# Fitting a helical minibinder to an SCP2 domain

How does a binder grip a surface that is partly oily and partly polar? The site on this target, an SCP2 domain-containing protein from Pseudomonadota, sets methionines, a phenylalanine and a leucine beside an arginine and exposed backbone. Nonpolar groups benefit from burial, whereas polar groups need partners to replace the water they lose.

Target sequence: MPSATDLIQQLPTAFDAAAAAGTECTIQFNVSEPMHLLIRNGHCEAKRGSAASPDVSLTMDDADFVALMTGELNGMSAFMTGKLTVDGDLMLAQRLTQWFEAGKLG

Starting binder, 92 residues: SSPGERARRAALRAALARAKRDYQILKDFIKQAKRALKAMEEEARKNGKKMSKREQRENKRDYRRMKNGKRQAIRQKKITKRKIKRLERQLS

The two are predicted to dock like this:
Amino acid sequence: MPSATDLIQQLPTAFDAAAAAGTECTIQFNVSEPMHLLIRNGHCEAKRGSAASPDVSLTMDDADFVALMTGELNGMSAFMTGKLTVDGDLMLAQRLTQWFEAGKLG
Amino acid sequence: SSPGERARRAALRAALARAKRDYQILKDFIKQAKRALKAMEEEARKNGKKMSKREQRENKRDYRRMKNGKRQAIRQKKITKRKIKRLERQLS
């Protein structure tokens, strides 16, 4: 099973630029080793550490995060049950999993 | 109208359609959250004293998180409504 860090580092290779068309944002992942994504002009980069001013922050246990991004855990269910805490733009969090091909992760 | 103007207005219409979909998603989410909170309140009323102290703490935490999630969705819905109005003005 990949670590949350390994999975986040894979996100740029699974990024669907068309699904994220017109989106520019910074997404913070508050997992055991914090990381963030920079999304601009159809490009996605993964960075270690905390962003200064993220548009949205997602907080989850590492195992739940991996389950979310691999499609094993439904995002709405995770949010409703408290497995996922969201601060900031909730609609970016809702759309996030649509931007990455789950088959390319893991 | 010029090709640049048509492209600009097409982008605005797409952004408006997205914002309207977001607004509806948020409305539905808030409705679901209200139902879930009501169910949690009823469960606590019926069975709260039968639960262990650990279960009581976990249920209070889950309730607080759901309530905060609903509050977040309400705030986001207001922001989305303002965005819809702004886009409509730009297209008028």
């Amino acid at each position: 099973m990949p670590s949350a860090t390994d999975l986040i580092q894979q996100l740029p290779t699974a990024f669907d630029a068309a699904a994220a068309a017109g989106t520019e944002c910074t997404i913070q992942f508050n997992v055991s080793e914090p990381m963030h994504l920079l999304i601009r002009n159809g490009h996605c980069e993964a960075k270690r550490g905390s962003a200064a001013s993220p548009d949205v922050s997602l907080t989850m246990d590492d195992a739940d995060f991996v389950a979310l991004m691999t499609g094993e855990l439904n995002g709405m269910s995770a949010f409703m049950t408290g497995k996922l805490t969201v601060d900031g733009d909730l609609m970016l969090a809702q759309r996030l999993t649509q931007w990455f091909e789950a088959g390319k992760l893991g | 109208s010029s090709p640049g103007e048509r492209a600009r207005r097409a982008a605005l219409r797409a952004a408006l359609a997205r914002a309207k979909r977001d607004y509806q998603i948020l409305k539905d989410f808030i409705k679901q959250a209200k139902r879930a909170l009501k169910a949690m309140e009823e469960e606590a009323r019926k069975n709260g004293k039968k639960m262990s102290k650990r279960e009581q703490r976990e249920n209070k935490r889950d309730y607080r998180r759901m309530k905060n999630g609903k509050r977040q969705a309400i705030r986001q819905k207001k922001i989305t409504k303002r965005k819809i109005k702004r886009l409509e003005r730009q297209l008028s």

All structures and binding changes described here are computational predictions, not experimental observations.

The binder meets the site with two helices. At the start, helix 1 contacts target M76, F79, M91 and R95, while helix 2 reaches target M80, G82 and V86. Each variant is built on the best design so far, the incumbent, and compared with it.

## Variant 1: G69Y/A73V

On helix 2, binder G69 only grazes target F79, and binder A73 only grazes target L90. What happens when both grow?

Prediction: The modelled interaction gets weaker, and the starting design stays. No reliable pose emerges. The added bulk may crowd the interface, but neither substitution can be singled out.

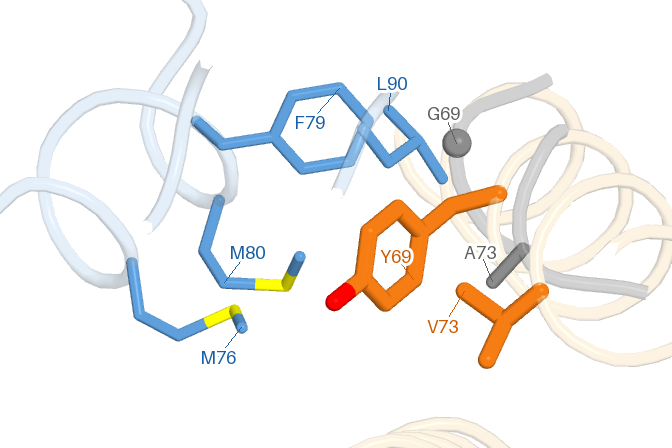
G69Y/A73V near target M76, F79, M80 and L90, with old side chains in gray, new ones in orange and target residues in blue. Only one of the repeated predictions is pictured each time, with dashes for its possible hydrogen bonds; the description keeps to bonds found in a majority of the models.

## Variant 2: F29K/R65N

Binder F29, on helix 1, rests against target M76 and F79. Binder R65, on helix 2, touches target G82 and hydrogen-bonds to its backbone. How do lysine and asparagine compare?

Prediction: The pair is predicted to be highly deleterious and is dropped. The binder cannot be placed with confidence. Putting a charge against a nonpolar patch is a plausible cause, although the asparagine may contribute.

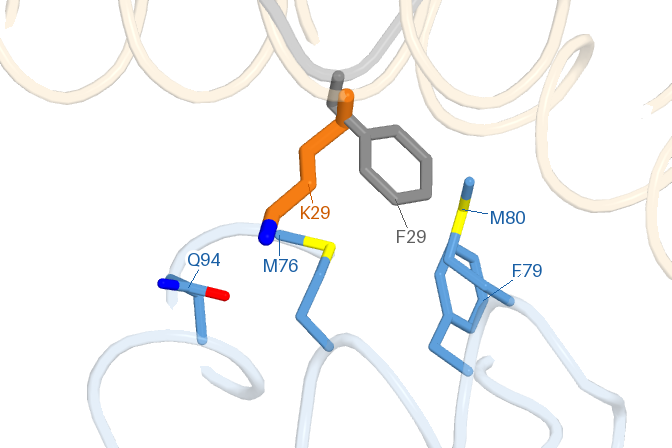
F29K laid onto the incumbent's pose, with target M76, F79, M80 and Q94.

## Variant 3: R18Q

Binder R18, on helix 1, has no lasting contact with the target. Does an uncharged glutamine there make a difference?

Prediction: This variant is expected to be a much stronger binder and becomes the incumbent. Binder Q18 now lies against target R95, so removing repulsion between two arginines probably helps. Elsewhere, binder Q76 gains contact with target L90, while binder R65 loses its hydrogen bond to target G82.

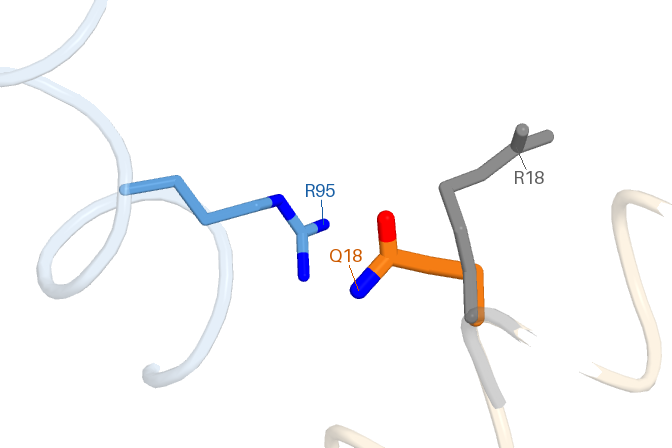
R18Q beside target R95.

## Variant 4: K46E

Farther along helix 1, binder K46 makes no persistent target contact. What does reversing its charge do?

Prediction: The substitution is predicted to be neutral and is not kept. Glutamate does not engage the target either, and its charge is presumably too distant to matter.

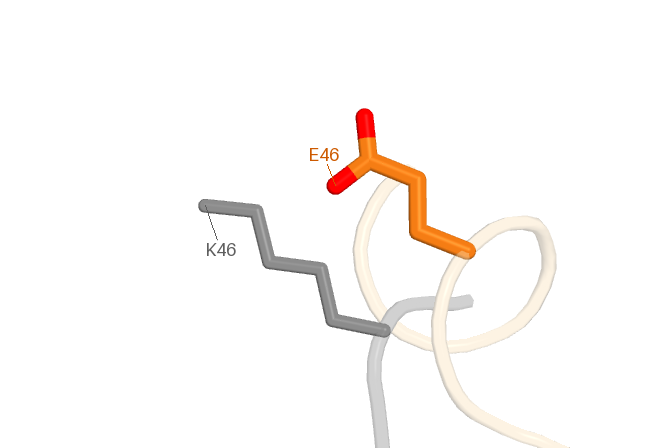
K46E, with no target residue near enough to draw.

## Variant 5: A44Y

Binder A44, also on helix 1, lacks a steady partner on the target. How does a large aromatic side chain fare here?

Prediction: The modelled interaction stays about the same, and so the incumbent stands. Even tyrosine finds no partner, apparently because the target is out of reach.

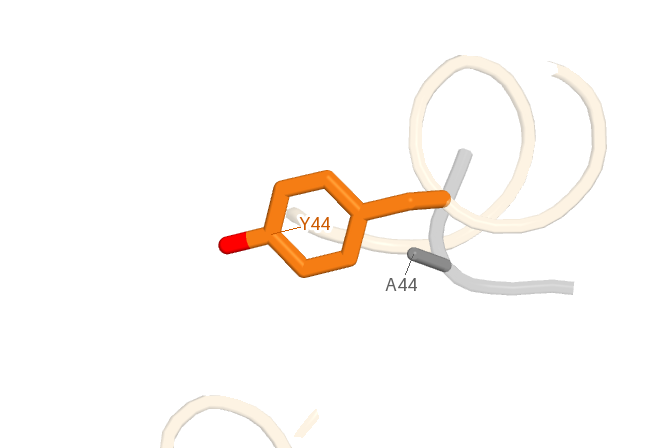
A44Y, with no target residue within drawing range.

## Variant 6: Q18R/D22N

Binder Q18 touches target R95. One turn along helix 1, binder D22 forms a salt bridge with that arginine and contacts target M91. What follows from restoring arginine and turning the acid into an amide?

Prediction: The modelled interaction gets far weaker, and the pair is discarded. There is no trustworthy pose to inspect. Both substitutions make the binder more positive near target R95, which suggests an electrostatic penalty.

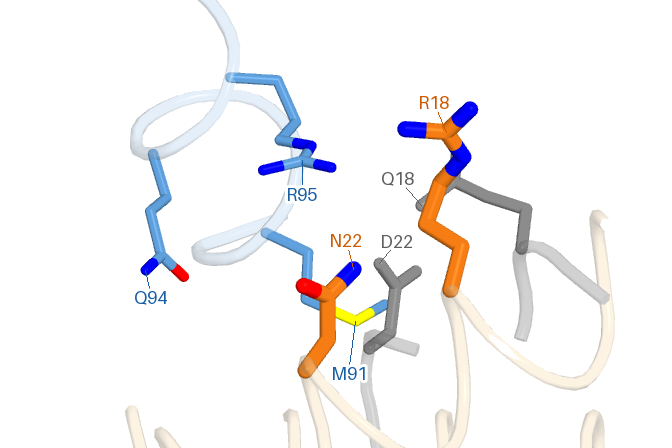
Q18R/D22N with target M91, Q94 and R95.

## Variant 7: R65H/K67L

On helix 2, binder R65 now only brushes target G82, and binder K67 has no regular contact. What comes of exchanging them for histidine and leucine?

Prediction: The pair is predicted to be beneficial, and both substitutions join the incumbent. Binder H65 settles against target T81 and G82, while binder L67 stays unengaged. The compact ring may fit better, or shedding positive charge may help, but the two substitutions' effects cannot be separated.

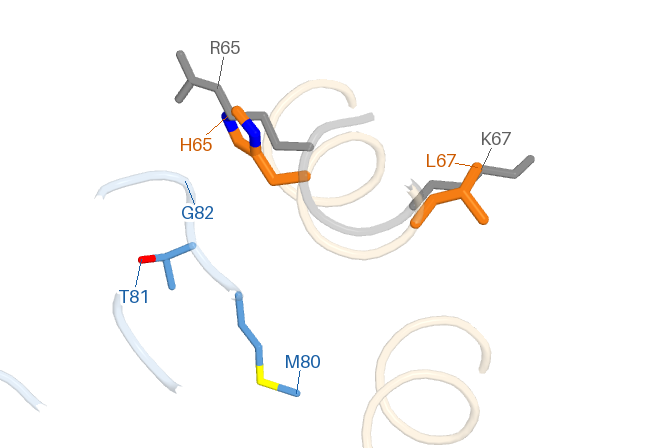
R65H/K67L with target M80, T81 and G82.

## Variant 8: D22L/H65T

Binder D22 contacts target M91 and pairs with target R95, while binder H65 meets target T81 and G82. How do leucine and threonine serve in their places?

Prediction: This variant is expected to be a much weaker binder and is set aside. Its pose is uncertain. Leucine could suit a methionine but cannot form the salt bridge, a likely cost to which losing the histidine may add.

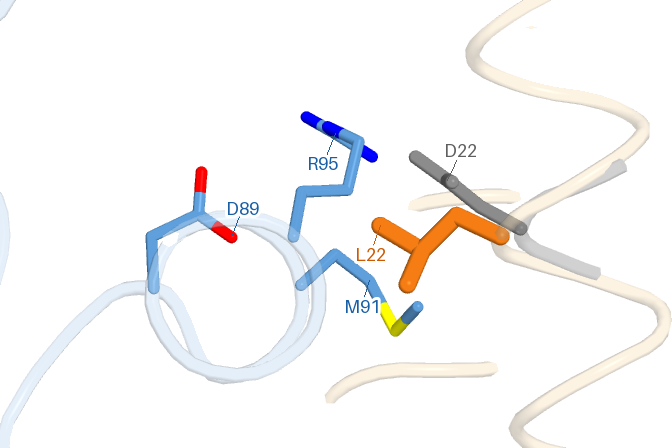
D22L superimposed on the incumbent's pose, near target D89, M91 and R95.

## Variant 9: M66Y/A73K

On helix 2, binder M66 leans on target M80, and binder A73 has only glancing contact with target L90. What do tyrosine and lysine bring?

Prediction: Together they are predicted to be very harmful, and neither is kept. No dependable complex results. A rigid ring may fit poorly where flexible methionine sits, or lysine may bring charge too close to the target's leucine.

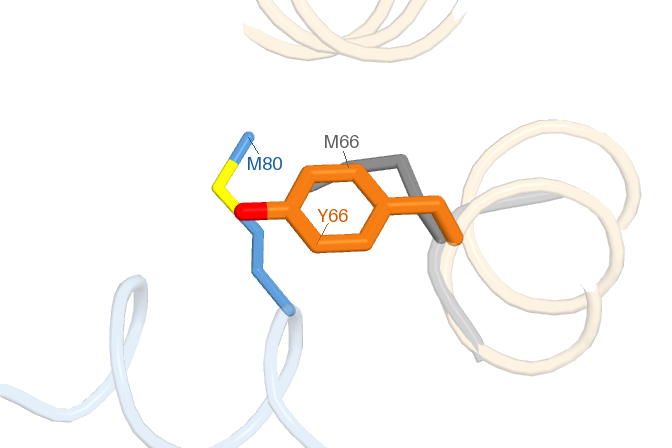
M66Y laid onto the incumbent's pose, beside target M80.

## Variant 10: Q76M

Binder Q76, on helix 2, touches target L90 and hydrogen-bonds to its backbone. How does a nonpolar side chain of similar length compare?

Prediction: The modelled interaction gets much weaker, so glutamine stays. The methionine contacts target D89 and L90 but makes no hydrogen bond. It may cover polar groups on this loop without offering them a partner.

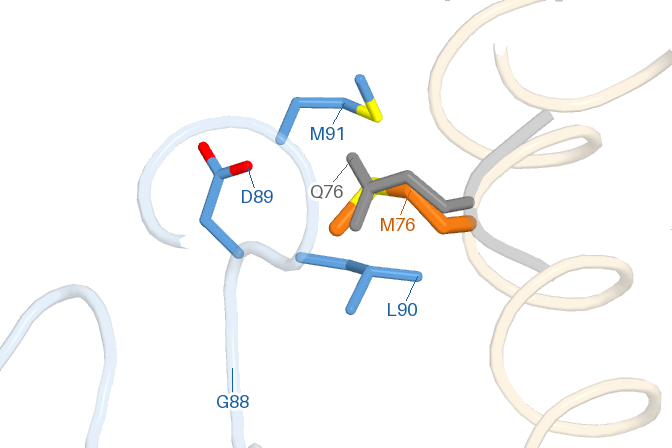
Binder Q76M with target G88, D89, L90 and M91.

## Variant 11: L26Y/F29Q

On helix 1, binder L26 sits against target M91, and binder F29 now spans target M76, F79 and M80. What if the first becomes aromatic and the second an amide?

Prediction: The combination is predicted to be strongly deleterious and is rejected. The binder finds no convincing placement. Glutamine is probably a poor cover for the nonpolar patch, and the tyrosine may also crowd target M91.

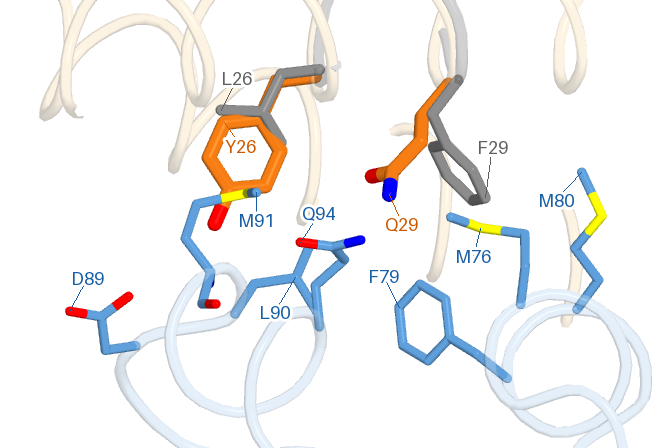
L26Y/F29Q overlaid on the incumbent's pose, with target residues including M76, F79, M80 and M91.

## Variant 12: Q18F

Binder Q18 lies against target R95. Both amides and aromatic rings can associate with arginine, so which suits this position?

Prediction: The phenylalanine variant is expected to be a far weaker binder, and glutamine remains. The ring holds no steady target contact. This suggests that glutamine's advantage goes beyond lacking a positive charge and involves its own fit against target R95.

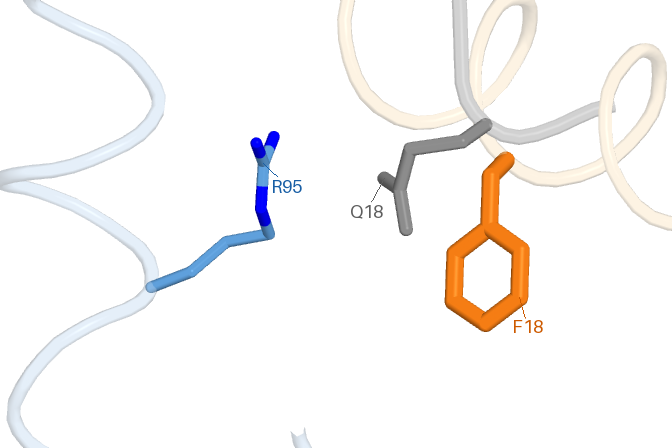
Q18F near target R95.

## Variant 13: M66A/G69A

Binder M66 contacts target M80, and binder G69 skims target F79. What happens when one shrinks and the other grows, both to alanine?

Prediction: The modelled interaction gets stronger, making this the incumbent. Binder A66 forms a backbone-to-backbone hydrogen bond with target M80, binder A69 rests on target F79, and binder I25 gains target Q94. The pair may let helix 2 sit more snugly, and alanine favors a helix more than glycine does. Neither substitution is tested alone.

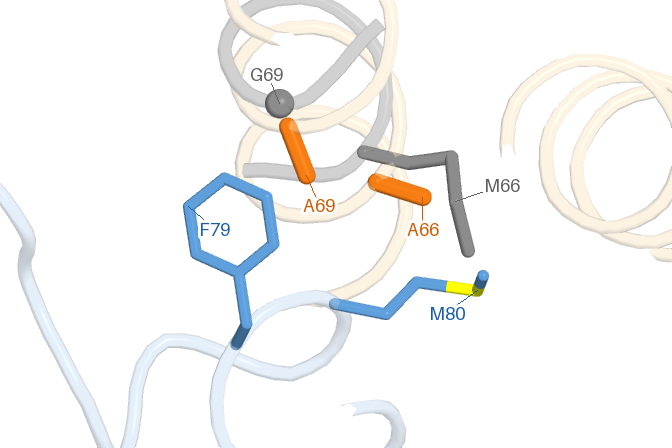
M66A/G69A with target F79 and M80.

## Variant 14: Q76S

Binder Q76 hydrogen-bonds to the backbone of target L90 and now touches both target L90 and M91. What does shortening it to serine do?

Prediction: The substitution is predicted to be harmless, though it is not adopted. Serine keeps contact with target L90 without the hydrogen bond. Losing that bond therefore cannot alone explain the methionine result. Perhaps a small polar side chain leaves the loop accessible to water.

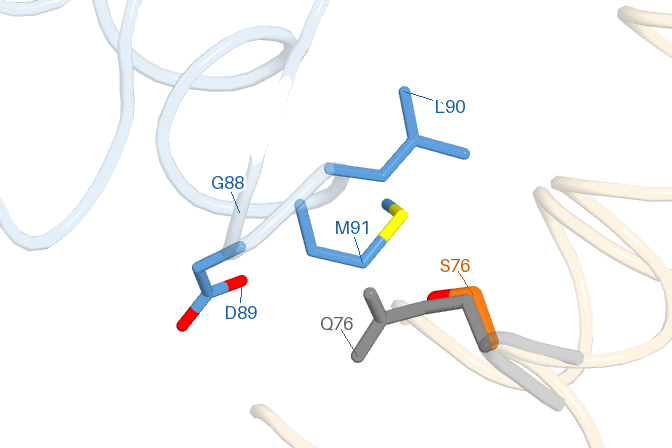
Binder Q76S with target G88, D89, L90 and M91.

## Variant 15: F29I

The ring of binder F29 covers target M76, F79 and M80. How does isoleucine, also nonpolar but smaller and branched, perform?

Prediction: It is predicted to be deleterious, so phenylalanine stays. Isoleucine reaches only target M76. Binder A33 and A69 pick up contacts with target M80, but these apparently do not make up for the ring's broad coverage.

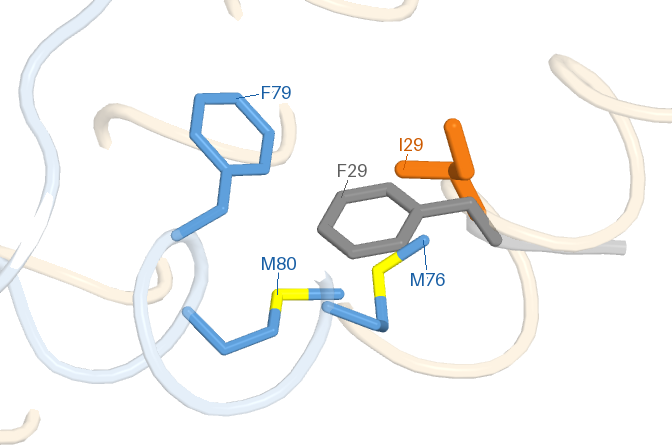
F29I with target M76, F79 and M80.

## Variant 16: D22K/Q72I

Binder D22 touches target M91 and pairs with target R95. On helix 2, binder Q72 lies against target F79 and hydrogen-bonds to the backbone of target V86. What results from lysine and isoleucine here?

Prediction: A much weaker binder is expected, and the incumbent holds. With no reliable pose, the cause is conjecture: lysine would face a like charge, and isoleucine's side chain cannot hydrogen-bond to the target's strand.

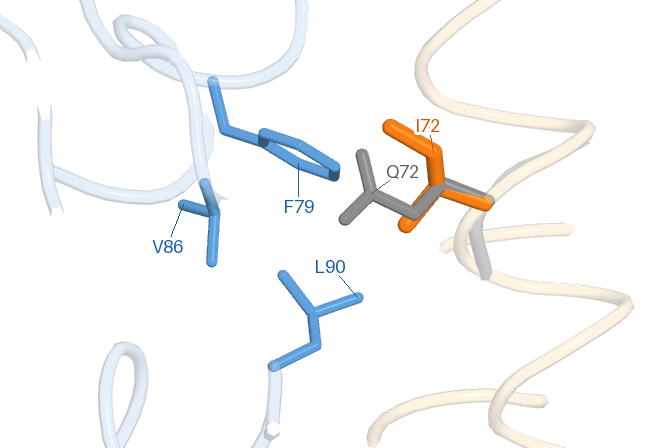
Q72I placed on the incumbent's pose, with target F79, V86 and L90.

## Variant 17: E42R/H65D

Binder E42, on helix 1, has no stable target contact, whereas binder H65 meets target T81 and G82. Does it matter if the first turns positive and the second negative?

Prediction: The pair is predicted to be neutral and is not carried forward. Binder R42 remains unengaged, and binder D65 keeps both of histidine's contacts. Position 65 seems to accept more than one kind of compact polar side chain.

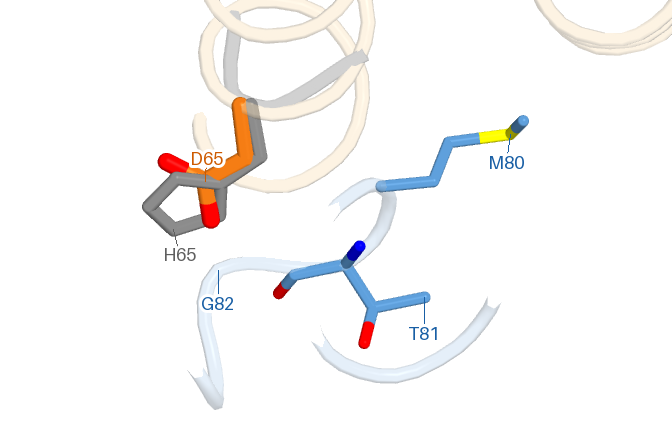
H65D with target M80, T81 and G82.

## Variant 18: A69F

The methyl group of binder A69 touches target F79. What happens with a whole aromatic ring there?

Prediction: The modelled interaction gets weaker, and alanine is retained. The new ring reaches target M76, F79 and M80, but binder F29 loses the last two and binder I25 loses target Q94. Binder F29, Q32 and H65 gain target Q94, M76 and M80, respectively. The two binder rings appear to compete for one patch.

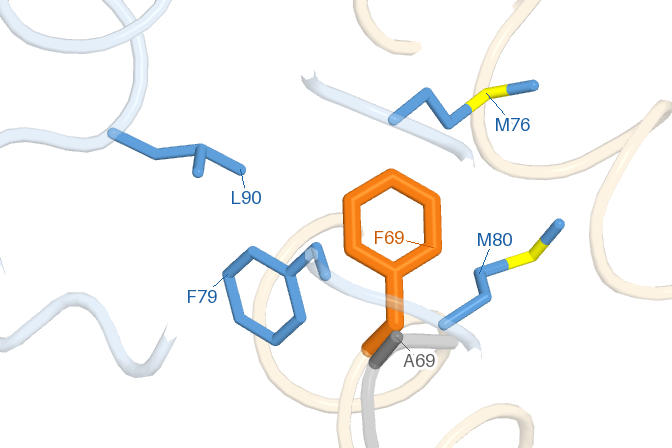
A69F with target M76, F79, M80 and L90.

## Variant 19: L26S/F29Y

Binder L26 contacts target M91, and binder F29 lies across target M76, F79 and M80. How do two hydroxyl-bearing replacements fare?

Prediction: The pair is predicted to be harmful and is not kept. Serine still touches target M91, while tyrosine keeps the ring's contacts and adds target L90 and Q94. Binder Q32 gains target M76, and binder A33 and A69 gain target M80. These contacts do not explain the result, though burying hydroxyls may carry a cost.

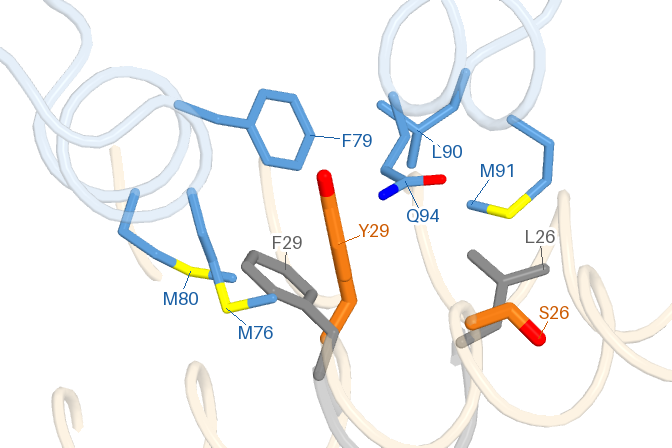
L26S/F29Y with target M76, F79, M80, L90, M91 and Q94.

## What does this target want from a binder?

The best design overall is variant 13, which carries R18Q/R65H/M66A/K67L/G69A. It is expected to be a much stronger binder than the start, and its interface is modelled with confidence.

Final sequence: SSPGERARRAALRAALAQAKRDYQILKDFIKQAKRALKAMEEEARKNGKKMSKREQRENKRDYRHALNAKRQAIRQKKITKRKIKRLERQLS

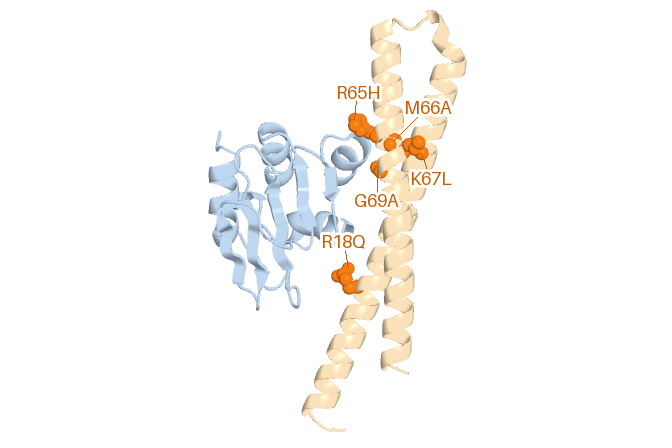
The final complex, with the target in pale blue, the binder in pale orange and side chains that differ from the start as orange spheres.

On binder helix 1, the predictions favor glutamine at 18 and aspartate at 22 facing target R95, with nonpolar residues at 25 and 26 against target M91, although 25 is never varied. At binder position 29 they favor phenylalanine, spread across target M76, F79 and M80.

On binder helix 2, they favor a compact polar residue at 65 and alanines together at 66 and 69, next to target M80 and F79. Binder glutamines at 72 and 76 supply hydrogen bonds to the backbone of target V86 and L90, though serine also serves at 76. Binder positions 42, 44 and 46 appear tolerant.

The predictions argue against giving the binder positive charge near target R95, phenylalanine at 18, methionine at 76, or a smaller or charged replacement at 29. They also disfavor a large ring at binder position 69, where extra contacts can come at the expense of those that binder F29 already makes.